Mutating a nanobody against a 2Fe-2S cluster binding protein

The starting design is a nanobody (VHH) that sets all three CDR loops, and a little framework, against the loops and helices of a 2Fe-2S iron-sulfur cluster binding domain-containing protein from Bacillales.

Target sequence: MAKIQFQTSGKVVEFEAGVETNLLASAIRNNAELPYKCGGGLCGTCKIHVEEGAENLTKIRKHETHRLTEEQLANGYRLACMSFATGDVKVTWDGNVKVKENAKLKAHWESK

Starting nanobody: QVQLVETGGGLVQPGGSLRLSCTASGFSSRDIFRTWYRQAPGKQRELVAVINILVDIPNYTDSVRGRFTISRDNTKNMVYLQMNSLKPEDTAVYYCNVMDSDSWGQGTQVTVSS

The two are predicted to dock like this:
């Protein structure tokens, strides 16, 4: 068994090691209070900081670079919706965002 | 690799509705997003809608929010785009995809004209 530790809320989620497990989906299903709006890497609200276990996350995806700078990625920031864990990982995030409101917010990714 | 087939386009009057369908195959377990793009003549392809199929969270561009609905049927590997209150500016070829794929289908033409 492996663990995703959502340190900001204190929630710990166990999963089968080696099975790719999406961080945002895991957080939502387990009420880990991870903020999100779009669920698809478009808004950056699901930004997390990886405290431990970055080697156990899937590679940085192209769409992550649309919301995170190279410096942010180098400093351990990821988008939870685009990240899959295969082993132990610990993550944090900034602030609180109401989860239910996030599911209904508009995308502003078209030519603003 | 990834194969994408779009259907359901057509000619419709302003205010009308169409439902687009997409069959996608050849994707990996990491391809958890289903998207609709559109491309009007002389313009770049633009993202219209996305859905995260693990948690059923949709999102839309501002120009279609409240009028378009993306949905999916995982048992049939189908993705849909319900388009209501269509406007002439919605005229485009519509494409579905799985976000990070460079493969594209032929698309389906939507024409909104009085």
């Amino acid at each position: 068994m492996a663990k995703i530790q959502f340190q900001t809320s204190g929630k710990v989620v166990e999963f089968e090691a080696g099975v790719e497990t999406n961080l945002l989906a895991s957080a939502i299903r387990n009420n880990a209070e991870l903020p999100y709006k779009c669920g698809g890497g478009l808004c950056g609200t699901c930004k997390i900081h990886v405290e431990e276990g970055a080697e156990n996350l899937t590679k940085i995806r192209k769409h992550e670079t649309h919301r995170l700078t190279e410096e942010q990625l180098a400093n351990g920031y990821r988008l939870a919706c685009m990240s899959f864990a295969t082993g132990d990982v610990k993550v944090t995030w900034d602030g609180n965002v109401k989860v239910k409101e996030n599911a209904k917010l508009k995308a502003h990714w078209e030519s603003k | 690799q990834v194969q994408l087939v779009e259907t359901g386009g057509g000619l419709v009057q302003p205010g009308g509705s169409l439902r687009l369908s997409c069959t996608a195959s050849g994707f990996s377990s990491r391809d958890i997003f289903r998207t609709w793009y559109r491309q009007a003549p002389g313009k770049q392809r633009e993202l219209v809608a996305v859905i995260n199929i693990l948690v059923d969270i949709p999102n839309y561009t501002d120009s279609v929010r409240g009028r378009f609905t993306i949905s999916r049927d995982n048992t049939k590997n189908m993705v849909y785009l319900q388009m209501n209150s269509l406007k002439p500016e919605d005229t485009a070829v519509y494409y579905c995809n799985v976000m990070d794929s460079d493969s594209w289908g032929q698309g389906t033409q939507v024409t909104v004209s009085s």

Numbering runs sequentially along each chain and follows no antibody scheme. In CDR1, R30 forms a salt bridge with target E20, while I32 and F33 cover the patch around target M82 and F84. CDR2 lies across target A25, I28 and the loop from Y36 to L42. CDR3 meets target R61 and H63, and the framework reaches target W109.

Structures and binding changes alike come from computer prediction, and none is measured. Each variant is built on the incumbent, the best design so far, and compared with it. All mutations are in the binder.

Do R30Y and I57A together help or hurt predicted binding? R30 pairs with target E20 and touches target T58 and R61, while I57 rests on target Y36. They hurt. The variant cannot be placed reliably, so lost charge pairing and reduced nonpolar bulk are only possible causes.

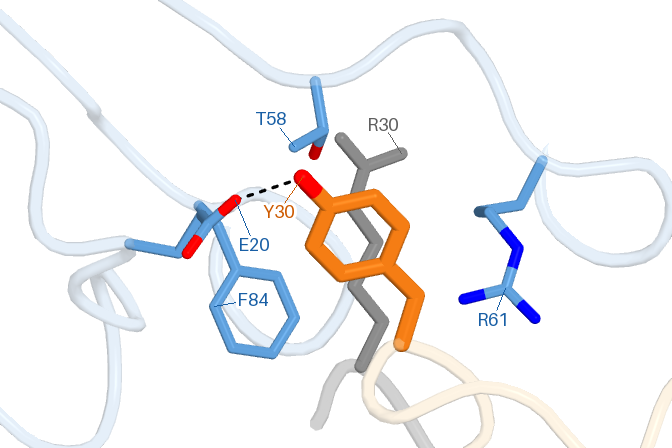
R30Y near target E20, T58, R61 and F84, with the old side chain gray, the new one orange and target residues blue. Each close-up shows one of several predicted models, with close polar atoms joined by dashes; only those that persist from model to model count as bonds in the text.

What is the binding outcome of N59D with D100M? N59 lies against target C38, and D100 has a salt bridge to target R61 and a hydrogen bond to target H63. A reduction is predicted. No dependable pose emerges, although methionine could not keep the aspartate's salt bridge, which may contribute.

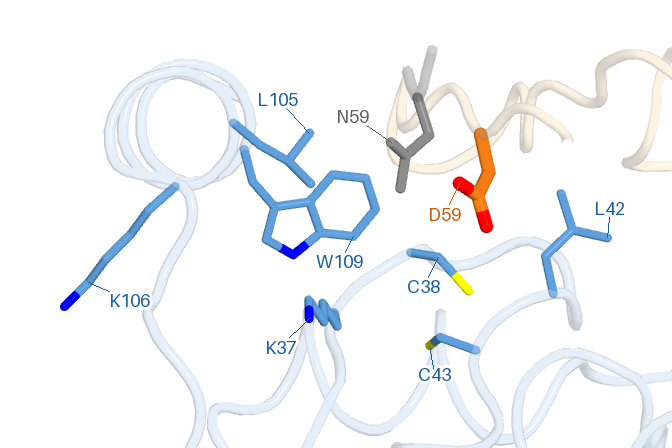
N59D among target K37, C38, L42 and W109.

Would ordering R30N with N52S give a better binder? R30 is the partner of target E20, and N52 hydrogen-bonds to the backbone of target G39. No, a worse one is expected. Its placement is uncertain. Serine may be too short to reach that backbone, but the two mutations cannot be separated here.

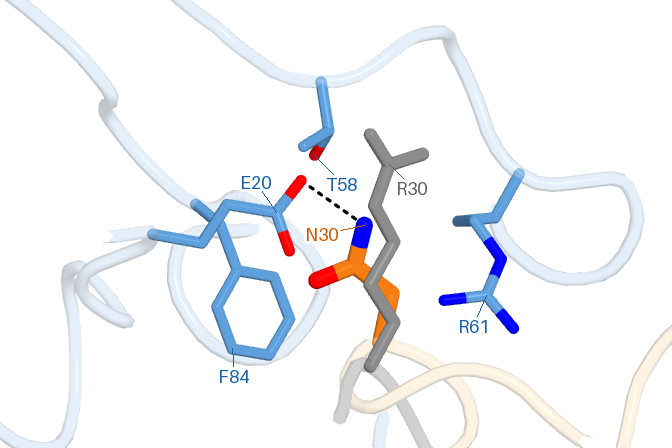
R30N beside target E20, T58, R61 and F84.

Does R30N help or hurt when paired with V55I, which enlarges a valine resting on target A25 and I28? Neither: predicted binding is about the same, and the starting design remains the incumbent. N30 trades the salt bridge for a hydrogen bond to target E20 and touches target F84. I55 keeps the valine's partners and adds target W109, while D100 picks up target K62. These gains may offset the lost charge.

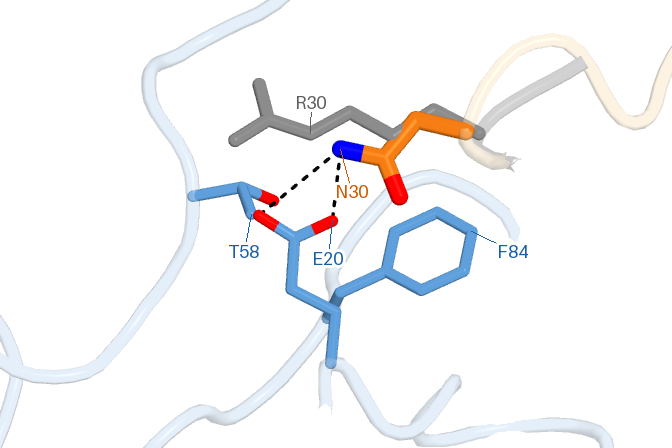
R30N with target E20, T58 and F84.

What happens to binding with D31G and I57M? D31 only grazes target R61, and I57 leans on target Y36. A large reduction is predicted, with no trustworthy pose to explain it. Glycine could loosen CDR1, and flexible methionine may fit less snugly than branched isoleucine.

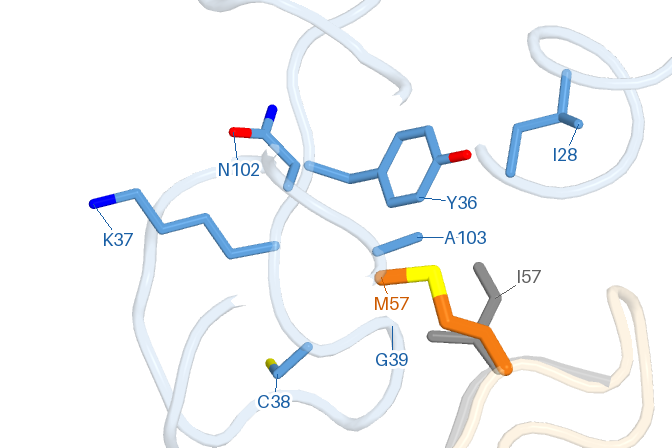
I57M, laid onto the earlier design's pose, near target I28, Y36 and K37.

Would R30Y with F33Y make a better binder? R30 bridges to target E20, while F33 sits against target G40, C81 and M82. No, the prediction is a worse binder. Its position on the target is unresolved, so the contacts cannot show which tyrosine is responsible.

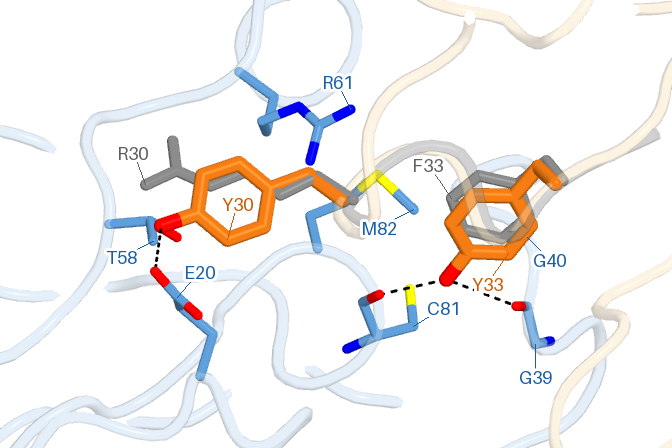
F33Y and R30Y with target E20, G40, R61, C81 and M82.

Do V50L and P58T help or hurt? V50 touches target L42, and P58 has no lasting contact with the target. They help predicted binding, and both pass into the new incumbent. L50 keeps target L42 and also reaches target G40, suggesting that the longer side chain fills spare room. The binder's T58 still makes no steady contact, though removing proline could let CDR2 settle differently.

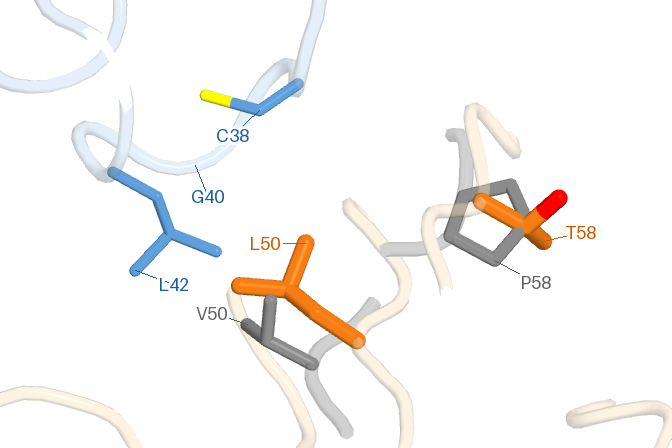
V50L and P58T with target C38, G40 and L42.

What is the outcome of F33Y with I53T? In the incumbent, F33 covers target G40 and M82, while I53 has no regular partner. An improvement is predicted, and both mutations are carried forward. Y33 preserves the ring's packing and adds a hydrogen bond to the backbone of target C81. Nearby, S29 bonds to target E20 and I32 meets target N22. The added hydroxyl plausibly suits an accessible backbone group, but T53, though also without a partner, may contribute indirectly.

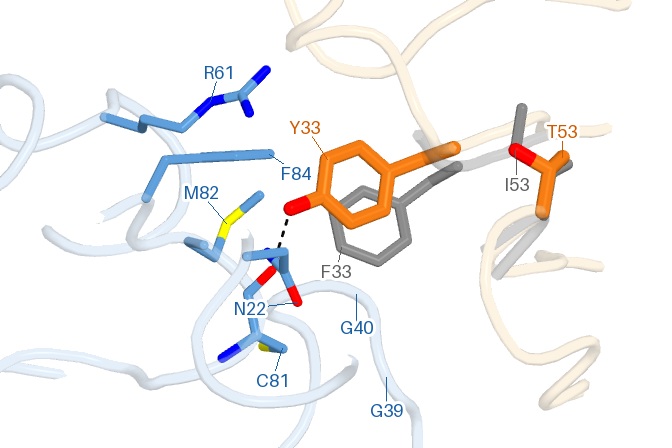
F33Y and I53T with target N22, G40, C81 and M82.

Would ordering I32H with N52Q improve on the incumbent? I32 contacts target N22 and F84, and N52 bonds to the backbone of target G39. No, it is expected to bind less well. H32 retains target F84 and bonds to the backbone of target C81, but Q52 merely touches target G39, and S29 loses its bond to target E20. The longer amide probably misses the geometry that asparagine satisfies.

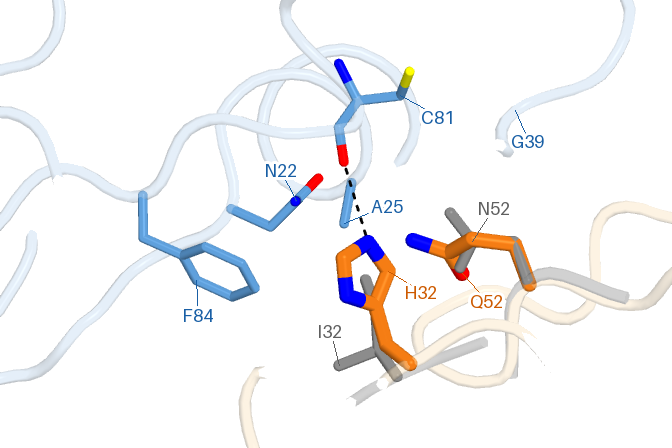
I32H and N52Q near target N22, G39, C81 and F84.

Is binding helped or hurt by I32M with L50T? I32 lies against target N22 and F84, and L50 against target G40 and L42. It is predicted to be helped, and this variant becomes the incumbent. The nanobody shifts: M32 spans target M82 and F84, T50 and framework L47 meet target W109, and L54 reaches target F84. Y33 gives up its bond to target C81 and gains target L42. A flexible methionine and a smaller residue at 50 may together allow better nonpolar packing.

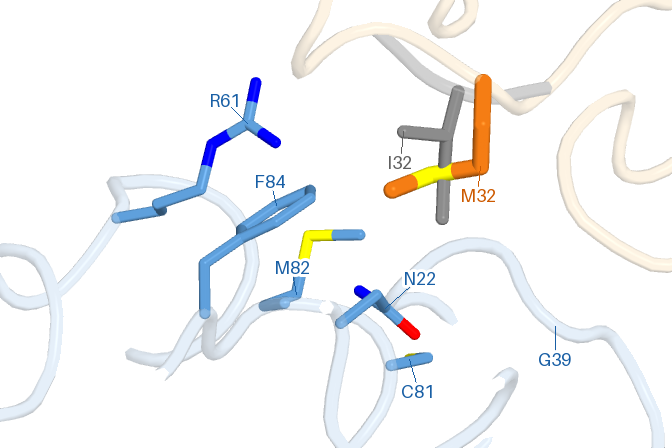
I32M near target N22, M82 and F84, with the earlier binder laid onto the variant's pose.

What do R30G and N59T do to binding? R30 now pairs with target E20, rests on target T58 and F84, and bonds through its backbone to target R61. N59 hydrogen-bonds to the backbone of target K37. The computed result is a large reduction. The pose moves, G30 only brushes target R61 and F84, and T59 has no stable contact. Losing anchors in two loops likely outweighs a new salt bridge between D100 and target R61.

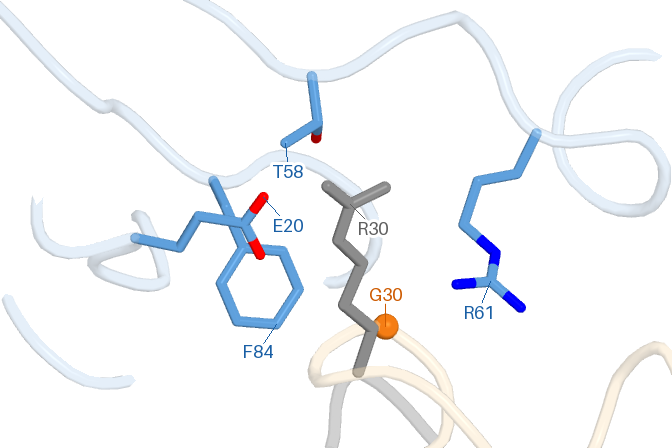
R30G with target E20, T58, R61 and F84.

Would R30Y with Y33F be a better binder to order? R30 holds the salt bridge to target E20, and Y33 lies on target G40 and L42. No, it is predicted to be worse. Y30 keeps the arginine's neighbors but offers target E20 an uncharged hydrogen bond. F33 still covers the same loop, while M32 loses target F84. The missing charge is a plausible cause, though the missing hydroxyl at 33 could also matter.

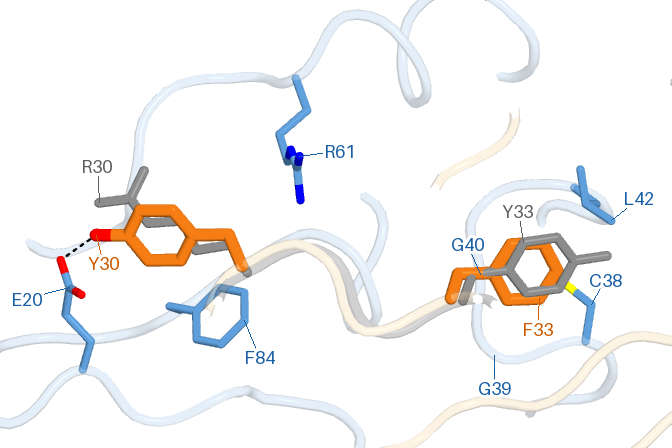
R30Y and Y33F with target E20, G40, L42 and F84.

Do R30K and D31N help or hurt? R30 and D31 form salt bridges with target E20 and R61, respectively. They hurt predicted binding greatly. K30 keeps its bridge but leaves target T58, and N31 holds target R61 by only a hydrogen bond. M32, I57 and M99 also lose contacts, even as D100 gains target R61 and H63. Arginine's shape, aspartate's charge or both seem to matter here.

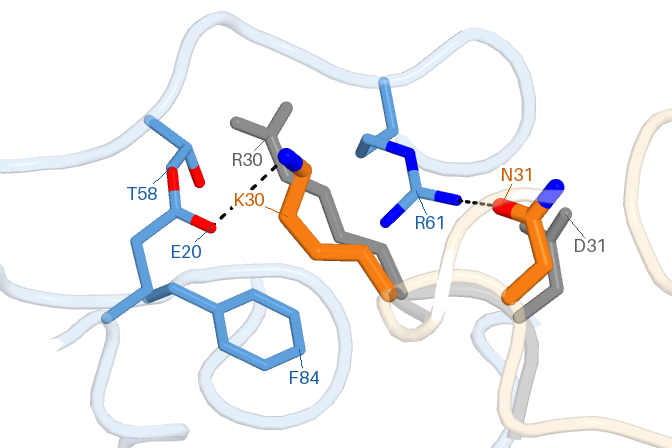
R30K and D31N beside target E20, T58, R61 and F84.

What is the binding outcome of R30W with L54V? R30 engages target E20, T58, R61 and F84, while L54 touches target N22 and F84 and bonds through its backbone to target R29. A large reduction is predicted. Without a reliable pose, one can only suggest that tryptophan is too bulky or valine too short.

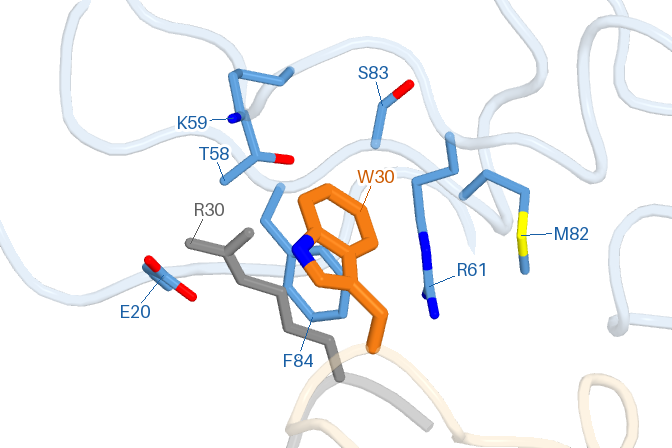
R30W, laid onto the earlier design's pose, near target E20, T58, R61 and F84.

Would ordering V55L with M99N give a better binder? V55 sits on target A25 and I28. M99 lies against target H63 and M82, with a backbone hydrogen bond to that histidine. No, a far worse one is expected. L55 adds target L24, but the pose shifts and N99 scarcely reaches target R61 and H63. M32 loses target M82, and L54 loses target R29 and F84. Leucine may push CDR2 out of place, and short, polar asparagine probably cannot replace methionine's packing.

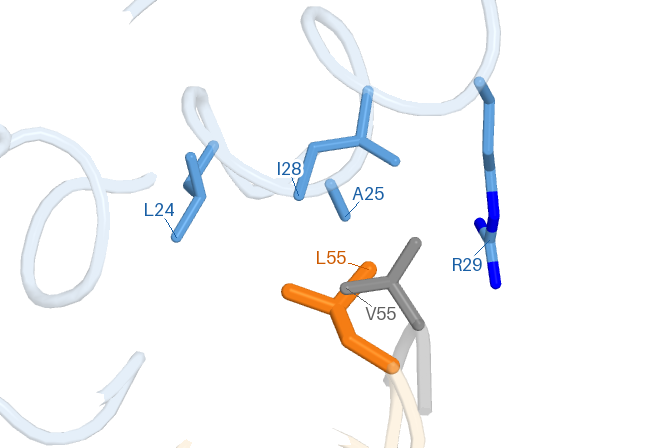
V55L against target L24, A25, I28 and R29.

Do R30Y and I57A help or hurt this incumbent? R30 pairs with target E20, and I57 now nestles among target L24, I28 and Y36. They hurt predicted binding severely. The variant has no settled placement, but it removes a charge and most of a well-packed side chain, either of which could be costly.

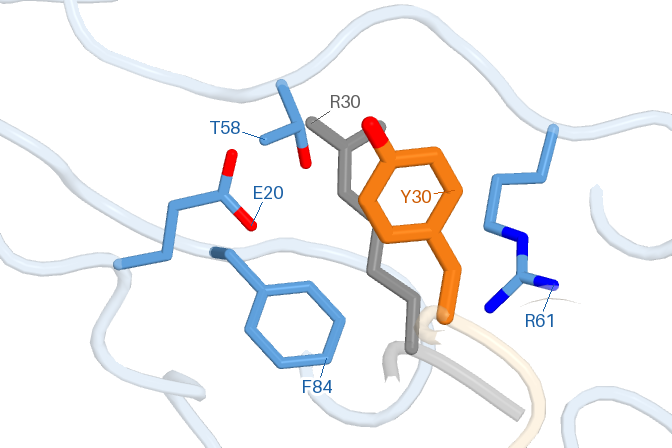
R30Y, laid onto the earlier design's pose, with target E20, T58, R61 and F84.

The best design overall carries I32M, F33Y, V50T (by way of leucine), I53T and P58T. It is predicted to bind far better than the start, and its interface is modelled with confidence.

Final nanobody: QVQLVETGGGLVQPGGSLRLSCTASGFSSRDMYRTWYRQAPGKQRELVATINTLVDITNYTDSVRGRFTISRDNTKNMVYLQMNSLKPEDTAVYYCNVMDSDSWGQGTQVTVSS

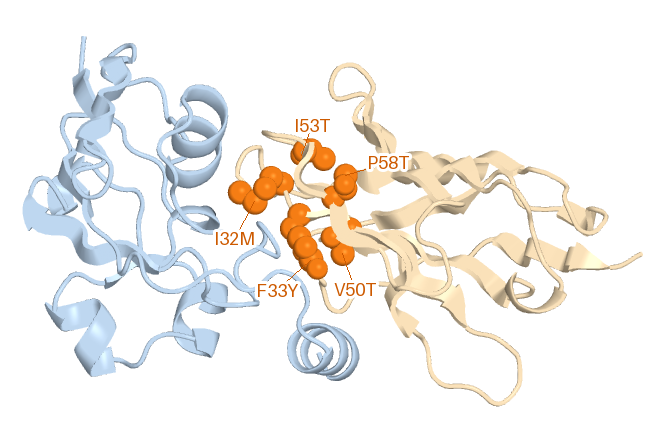
The final complex, with the target pale blue, the binder pale orange and side chains that differ from the start as orange spheres.

The predictions favor a binder with complementary charges in CDR1: arginine at 30 for target E20 and aspartate at 31 for target R61. Beside them, they favor nonpolar side chains, M32, L54 and M99, over target M82 and F84, and a tyrosine at 33 against target G40 and L42. In CDR2, branched V55 and I57 suit the surface formed by target L24, A25, I28 and Y36, while the short amides of N52 and N59 meet the backbone of target G39 and K37. A small T50 joins framework L47 on target W109, and framework R65 pairs with target E101.

The predictions disfavor variants that remove the CDR1 charges, alter the CDR2 asparagines or shorten the side chains at 54, 57 and 99. No variant replacing R30 comes out ahead, although asparagine there breaks even alongside V55I. Because the mutations come in pairs, these preferences are inferences that depend on context: F33Y belongs to both a predicted loss and a predicted gain, so a side chain is best judged together with its neighbors.